The starting design was a nanobody (VHH) modelled against a bacterial cold shock domain-containing protein, with its CDR loops lying across the target's aromatic strand surface and the loops beside it. The target sequence may represent a single domain of that protein. All structures here were predicted, and every statement about binding was computed from them rather than measured.

Target sequence: MSGTNGTNGNHLKGRVKWFNDQKGFGFITRENSPDVFVHHSAIRMEGFRTLREGEEVQFELLESPKGLQAVNVSRPD

Starting nanobody: QVQLVESGGGLVQVGGSLRLSCVVSGSISNLYLVGWYRQAPGKRREMVADISFDDSIDYAGSVKGRFTISRDNAKKTSYLQMNNVKPEDTGVYYCRLRSSGDYWGQGTQVTVSS

Predicted starting complex, target first:
Amino acid sequence: MSGTNGTNGNHLKGRVKWFNDQKGFGFITRENSPDVFVHHSAIRMEGFRTLREGEEVQFELLESPKGLQAVNVSRPD
Amino acid sequence: QVQLVESGGGLVQVGGSLRLSCVVSGSISNLYLVGWYRQAPGKRREMVADISFDDSIDYAGSVKGRFTISRDNAKKTSYLQMNNVKPEDTGVYYCRLRSSGDYWGQGTQVTVSS
């Protein structure tokens, strides 16, 4: 486990259920947990911020008026 | 359990108007991506219009300027206003919801006659 300055080391893992590149959003599925909405602005990756169906990701949960959202979405280590 | 029920189809004269409705029921909190698709006899099902959670809208080129999609999140209902209809608009119109799941309605027939 590598330490991270000023960040929480507790990341959730899931798999991209679907992501619409034109609309810039989709959903992440998890084992035994509700699916999570993801917007392209939450993706922390170089280049074009998009996800591919079936891709494994790590993320943090944020509860919003529209439901669960993923933030700080990245490839798992 | 999520269900989509389309209504408002029927016979309409060329140049006329028709309004379709899609009511979403069941355990769904938000209409993240609602779309209308259509299938003419002998053709593939094609996208007509969709509306996203942020209210961004896309239309097929063949209906742009004639059809309007809208949504009422409180009623969990989507609408497709069809104006200045043409014979090529004839077909079965399907509502589609893409939330965490992917759901389709059973369709409503629209027939454009002269």

Numbering runs sequentially along each chain, without an antibody scheme. In CDR1, N30 and Y32 hydrogen-bonded to the backbone of target K66, with N30 also resting against that residue. Y32 covered target F27 and F37, and L33 met target F25. In CDR2, S52 lay against target F25, F53 spanned target F25, F37 and H39, and D50 and D58 formed salt bridges with target K23. In CDR3, R98 leaned on target W18, while S99 and S100 made backbone hydrogen bonds to target W18 and K17, respectively. S100 also sat against target F27 and D35. This design was the first reference, meaning the best design so far, on which each step was built and against which it was judged.

Step 1, S100V+G101L, was expected to reduce affinity greatly. Binder S100 had fitted against target F27 and D35, G101 had only grazed target K17, and the variant could not be placed reliably. Larger hydrophobic side chains may have crowded this partly charged edge of the site.

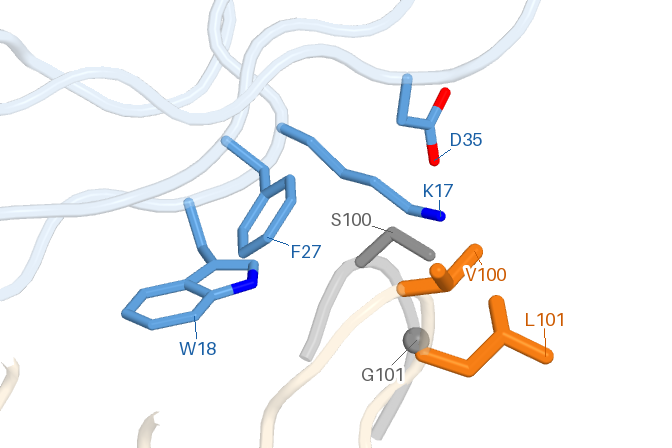
S100V+G101L is overlaid on the earlier pose near target K17, W18, F27 and D35, with old side chains gray, new ones orange and target residues blue. Here and below, any dashes link polar atoms that lie close in one sampled model; the discussion ignores those that don't recur across predictions.

Step 2, N30W+L33I+F53M, gave a lower predicted affinity. Binder W30 still touched target K66 but lacked asparagine's hydrogen bond, and M53 kept target F25 and F37 while losing H39. I33 reached target W18 and K23 as well as F25, and binder Y32 and S52 gained packing, but these additions apparently did not offset the losses.

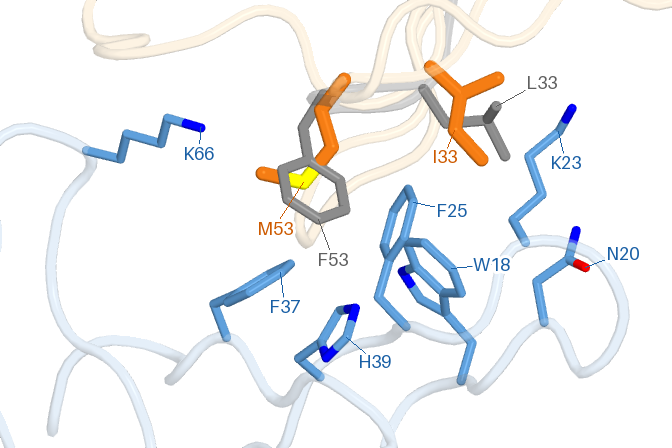
F53M and L33I are shown with target W18, N20, K23, F25, F37, H39 and K66.

In step 3, R98K+S99G was computed to be favorable and became the reference. Binder K98 lay on target W18 as arginine had, and G99 preserved the backbone hydrogen bond to it. The differences appeared elsewhere: S100 gained a hydrogen bond to target D35, L33 reached target K23, and N30 eased away from target K66. Glycine's flexibility may have let CDR3 settle better, although neither mutation was tested alone.

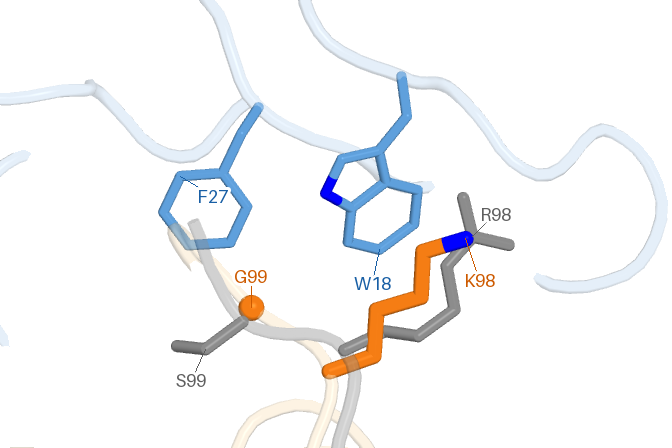
R98K+S99G is shown beside target W18 and F27.

Step 4, F53Y+G99T, was expected to yield a weaker binder. Y53 stayed on target F25 and F37 but no longer met H39, while T99 retained the backbone bond to target W18. Either the added ring hydroxyl or a branched side chain in place of glycine could have been responsible.

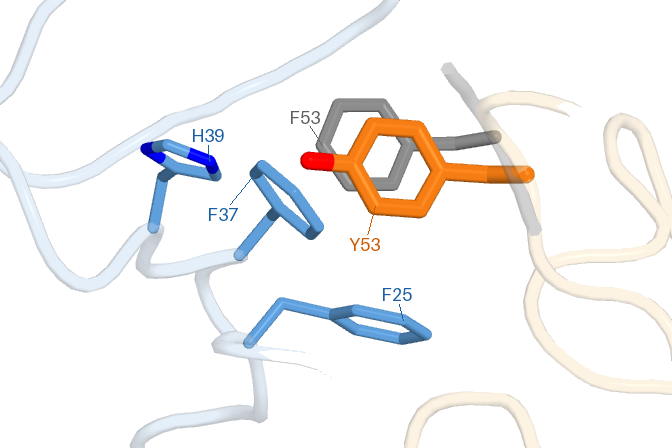
F53Y is shown with target F25, F37 and H39.

With S52H+F53D in step 5, predicted affinity was far lower. Both original residues had rested on target F25, with F53 extending to target F37 and H39, and no dependable arrangement emerged for the variant. Aspartate probably suited this aromatic patch poorly, since it offers little nonpolar surface and its charge is costly to bury.

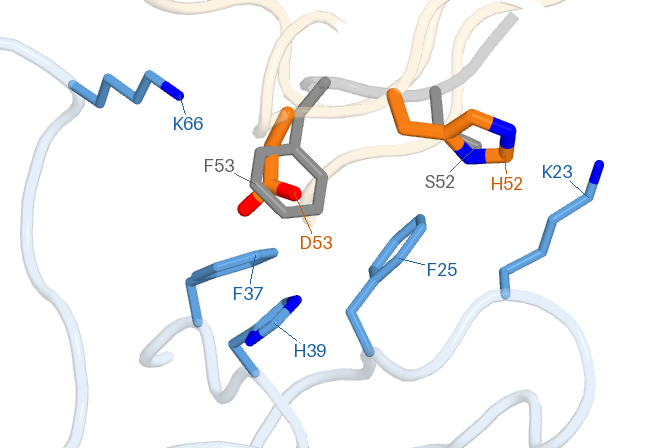
S52H+F53D is shown near target K23, F25, F37, H39 and K66.

Step 6, Y32M+L33I+D50H, was computed to be strongly unfavorable. The mutations removed both the ring that covered target F27 and F37 and an acid paired with target K23, and they reshaped the side chain beside target F25. Those losses were plausible causes, but the variant's position was too uncertain to show new contacts.

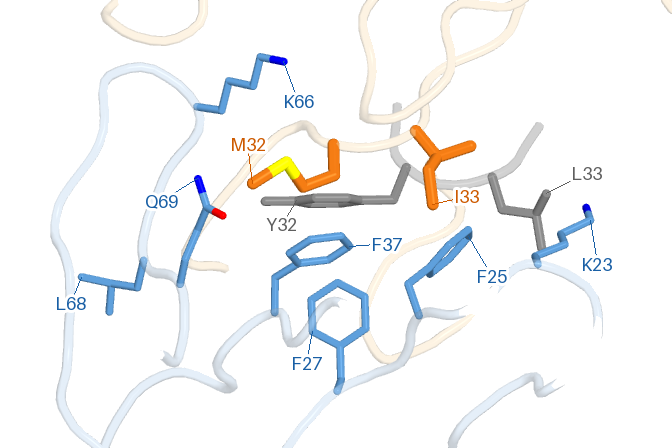
Y32M and L33I appear among target K23, F25, F27, F37, K66, L68 and Q69.

In step 7, S100Y alone was expected to reduce affinity sharply. Serine had combined a backbone bond to target K17 with a hydrogen bond to target D35 and a close fit against target F27. The tyrosine variant had no convincing placement, suggesting that its hydroxyl, carried on a long, bulky ring, could not stand in for serine's.

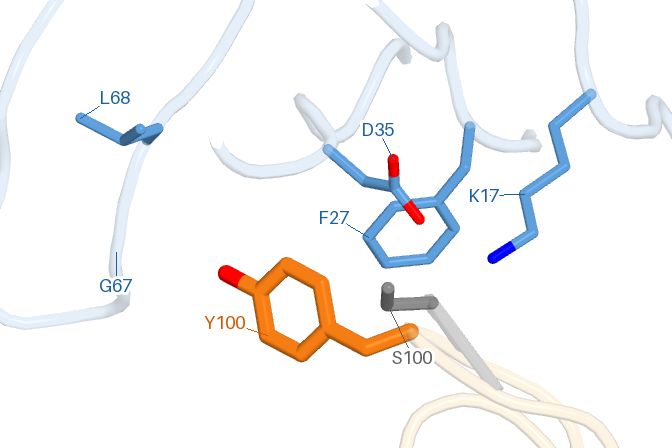
S100Y is shown with target K17, F27, D35, G67 and L68.

Step 8, N30G, was expected to enhance affinity and was carried into the reference. Position 30 only brushed target K66 both before and after. Its neighbor L31, however, now lay against target F37 and K66, while Y32 left target F27 and F37 and S52 left target F25. Glycine may have allowed a more comfortable CDR1 conformation, though this exchange of contacts did not by itself explain the gain.

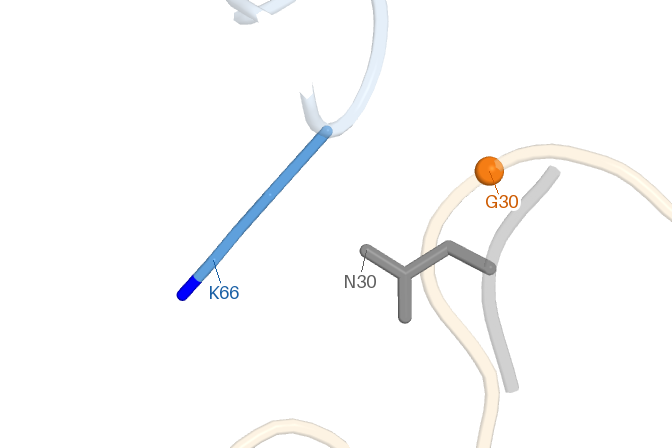
N30G is shown next to target K66.

Step 9, G30T+G99R, was expected to produce a much weaker binder. G30 had skimmed target K66 and G99 had bonded through its backbone to target W18, whereas the variant found no reliable fit. Replacing both glycines may have restricted loop shapes that the interface relied on.

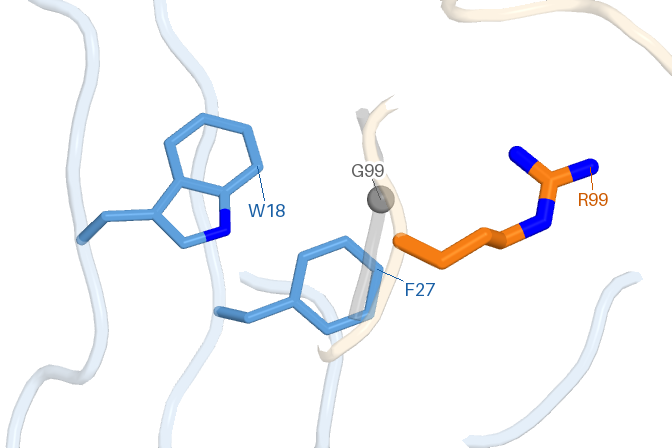
G99R is overlaid on the earlier pose beside target W18 and F27.

For G30Y+D50W+S100M, step 10, predicted affinity was far lower. The side chains that formed a salt bridge with target K23 and a hydrogen bond with target D35 were both gone, and the complex could not be modelled with confidence. Added bulk and lost polar pairing were both possible causes.

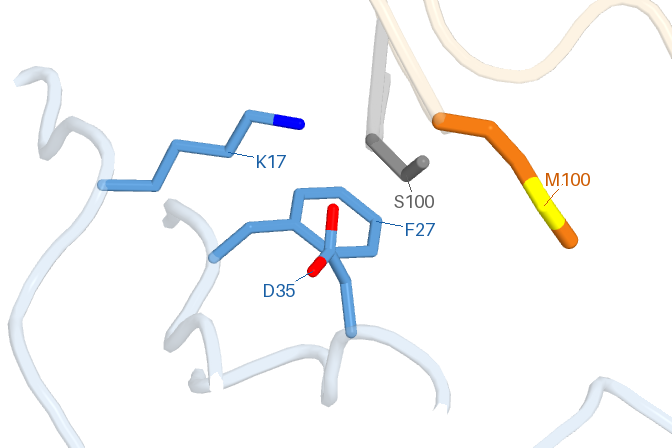
S100M is overlaid on the earlier pose with target K17, F27 and D35.

Step 11, F53Y+S56D+K98Q, was computed to be unfavorable. Binder S56 had made no lasting contact, whereas D56 touched target K23 and formed a backbone hydrogen bond to it. Q98 remained on target W18, and binder L33 and S52 gained packing. Y53 lost target H39, as in step 4, which made tyrosine a suspect, although it was never tested alone.

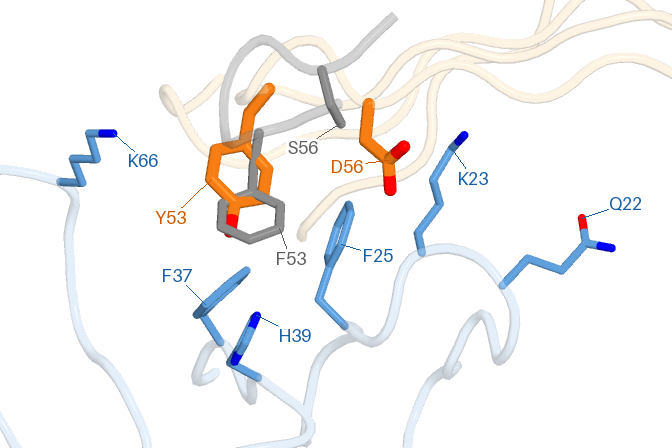
F53Y and S56D are shown with target Q22, K23, F25, F37, H39 and K66.

L31F+K98W, in step 12, was expected to reduce affinity. Leucine's packing against target F37 and K66 gave way to a hydrogen bond between the backbones of binder F31 and target K66. W98 still met target W18. The large indole may have shifted the binder so that the new CDR1 ring could not settle.

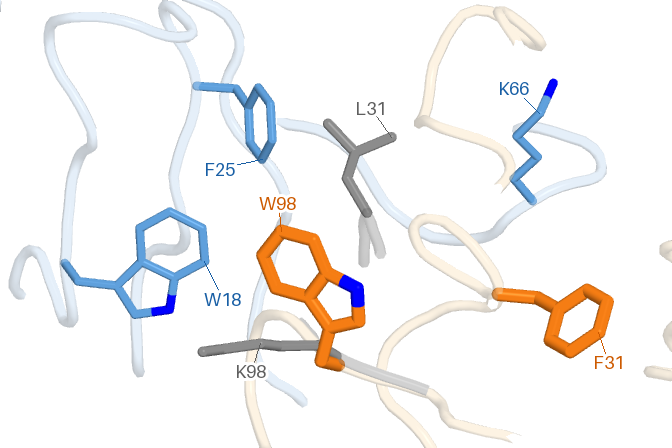
L31F+K98W is shown near target W18, F25 and K66, with the old binder overlaid on the new pose.

Step 13, D50W+F53E+K98W, was computed to be highly unfavorable. It removed an acid from beside target K23, put one where a ring had covered target F25, F37 and H39, and enlarged the residue on target W18. No trustworthy pose resulted. As in step 5, a negative charge at position 53 was probably a poor match for the aromatic surface.

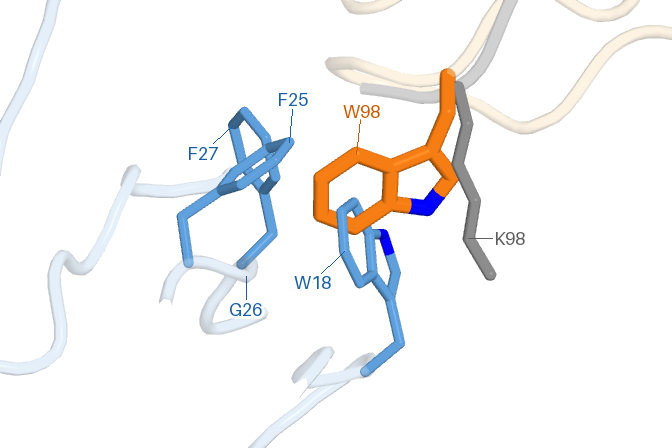
K98W is overlaid on the earlier pose near target W18, F25, G26 and F27.

In step 14, G99Y left predicted affinity much lower. Y99 kept the backbone bond to target W18 and added packing on target F27. Binder L31 also reached target Q69, and S100 gained hydrogen bonds to target K17 and W18. The contacts therefore did not explain the outcome; strain from replacing the glycine was one possibility.

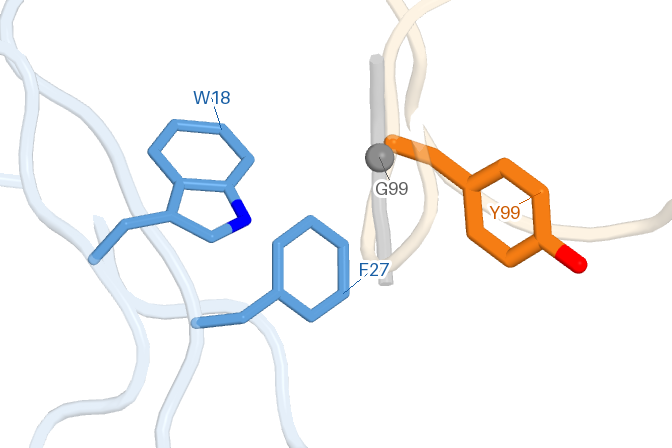
G99Y is shown with target W18 and F27.

Step 15, G30S+L33F+K98F, was expected to give a far weaker binder. L33 had lain against target K23 and F25, K98 against target W18, and G30 at the fringe of target K66. The variant's placement was unresolved. Rigid rings may have fitted less readily than the aliphatic chains they replaced, even beside aromatic partners.

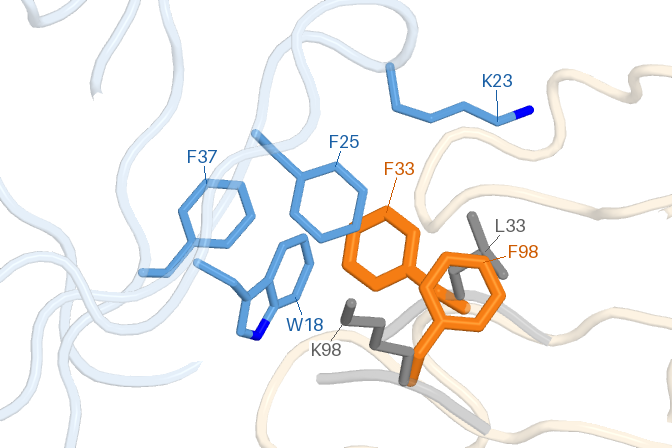
L33F and K98F are overlaid on the earlier pose among target W18, K23, F25 and F37.

With L31F+V34M+S56D in step 16, predicted affinity was higher, and this variant became the reference. F31 kept leucine's contacts with target F37 and K66 and extended to F27 and G67, as a broad ring can on an aromatic face. D56, replacing an unengaged serine, lay against target K23 with a salt bridge and a backbone hydrogen bond. Binder S29 and G30 bonded to the backbone of target K66 and S52 regained target F25, although F53 lost target H39.

Neither valine nor methionine at binder position 34 touched the target consistently. Because L31F and S56D had each appeared in an unfavorable combination, their value may have depended on the accompanying mutations, and an indirect contribution from V34M could not be excluded.

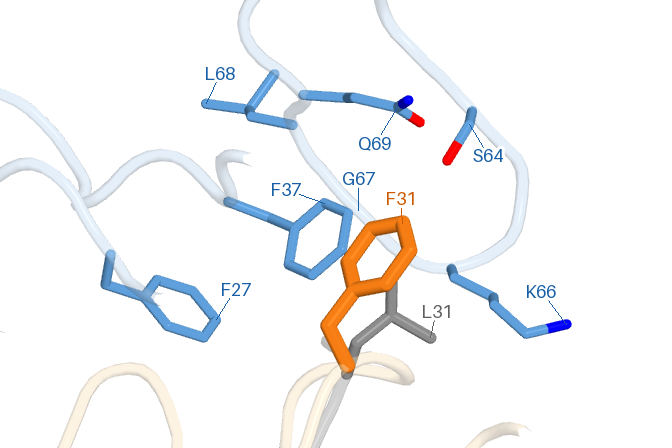
L31F is shown with target F27, F37, S64, K66, G67, L68 and Q69.

Step 17, G30E+D58P+S100T, was expected to reduce affinity severely. G30 had bonded to the backbone of target K66, D58 to target Q22 and K23, and S100 to target K17 and D35. With every CDR altered, no credible complex was obtained. Proline removed a charge and constrained the backbone, while glutamate and threonine added bulk, and any of these could have mattered.

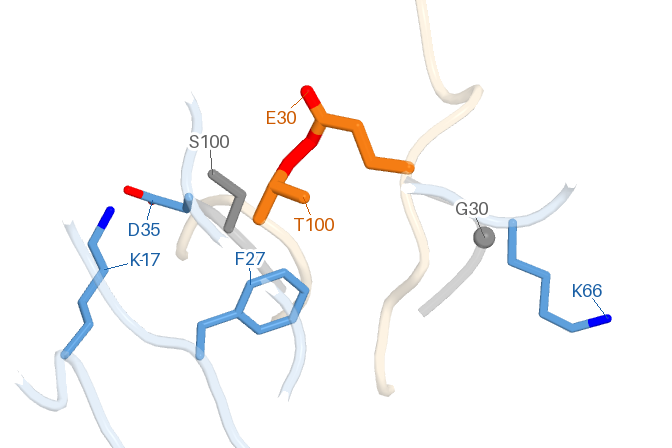
G30E and S100T are overlaid on the earlier pose near target K17, F27, D35 and K66.

Step 18, F31I+L33N+K98G, was computed to be very unfavorable. It took away the ring on target F27 and F37, made the residue against target F25 polar, and deleted the side chain on target W18. The variant could not be positioned with confidence, plausibly because so much nonpolar contact surface had gone.

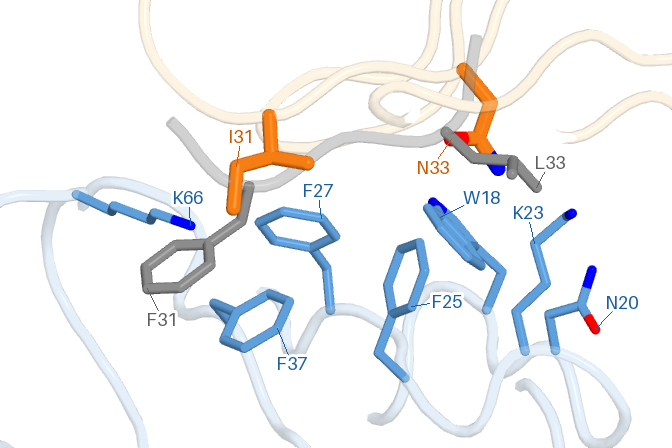
F31I and L33N appear with target W18, N20, K23, F25, F27, F37 and K66.

The best design overall came from step 16 and carried N30G+L31F+V34M+S56D+R98K+S99G. It was expected to be a much stronger binder than the starting nanobody, and its interface was predicted with moderate confidence.

Final nanobody: QVQLVESGGGLVQVGGSLRLSCVVSGSISGFYLMGWYRQAPGKRREMVADISFDDDIDYAGSVKGRFTISRDNAKKTSYLQMNNVKPEDTGVYYCRLKGSGDYWGQGTQVTVSS

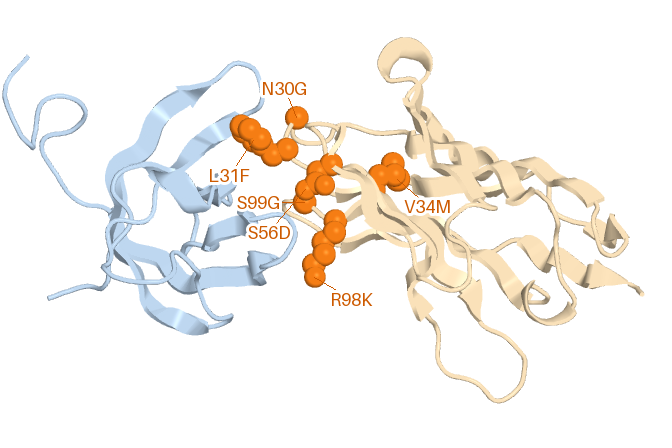
The whole final complex is shown with the target pale blue, the binder pale orange and the side chains that differ from the start as orange spheres.

Taken together, the predictions favored nonpolar cover for target F25, F27 and F37, supplied by phenylalanines at binder positions 31 and 53 and leucine at 33, with a small serine at 52. They favored acids at binder positions 50, 56 and 58 around target K23, and lysine at 98 against target W18. Where the binder's backbone made the hydrogen bonds, small residues did best: glycine at 30 beside target K66, glycine at 99 beside target W18, and serine at 100 beside target K17 and D35.

The clearest things to avoid were tyrosines at binder positions 99 and 100, each of which alone lowered predicted affinity greatly. On the less direct evidence of combined mutations, the predictions also disfavored other replacements of S100, acids or tyrosine at 53, aromatic rings at 98, and loss of the acid at 50 or 58. Extra contacts alone were a poor guide to predicted affinity, and the favored designs kept their large side chains on the aromatic face with small residues in the loops beside them.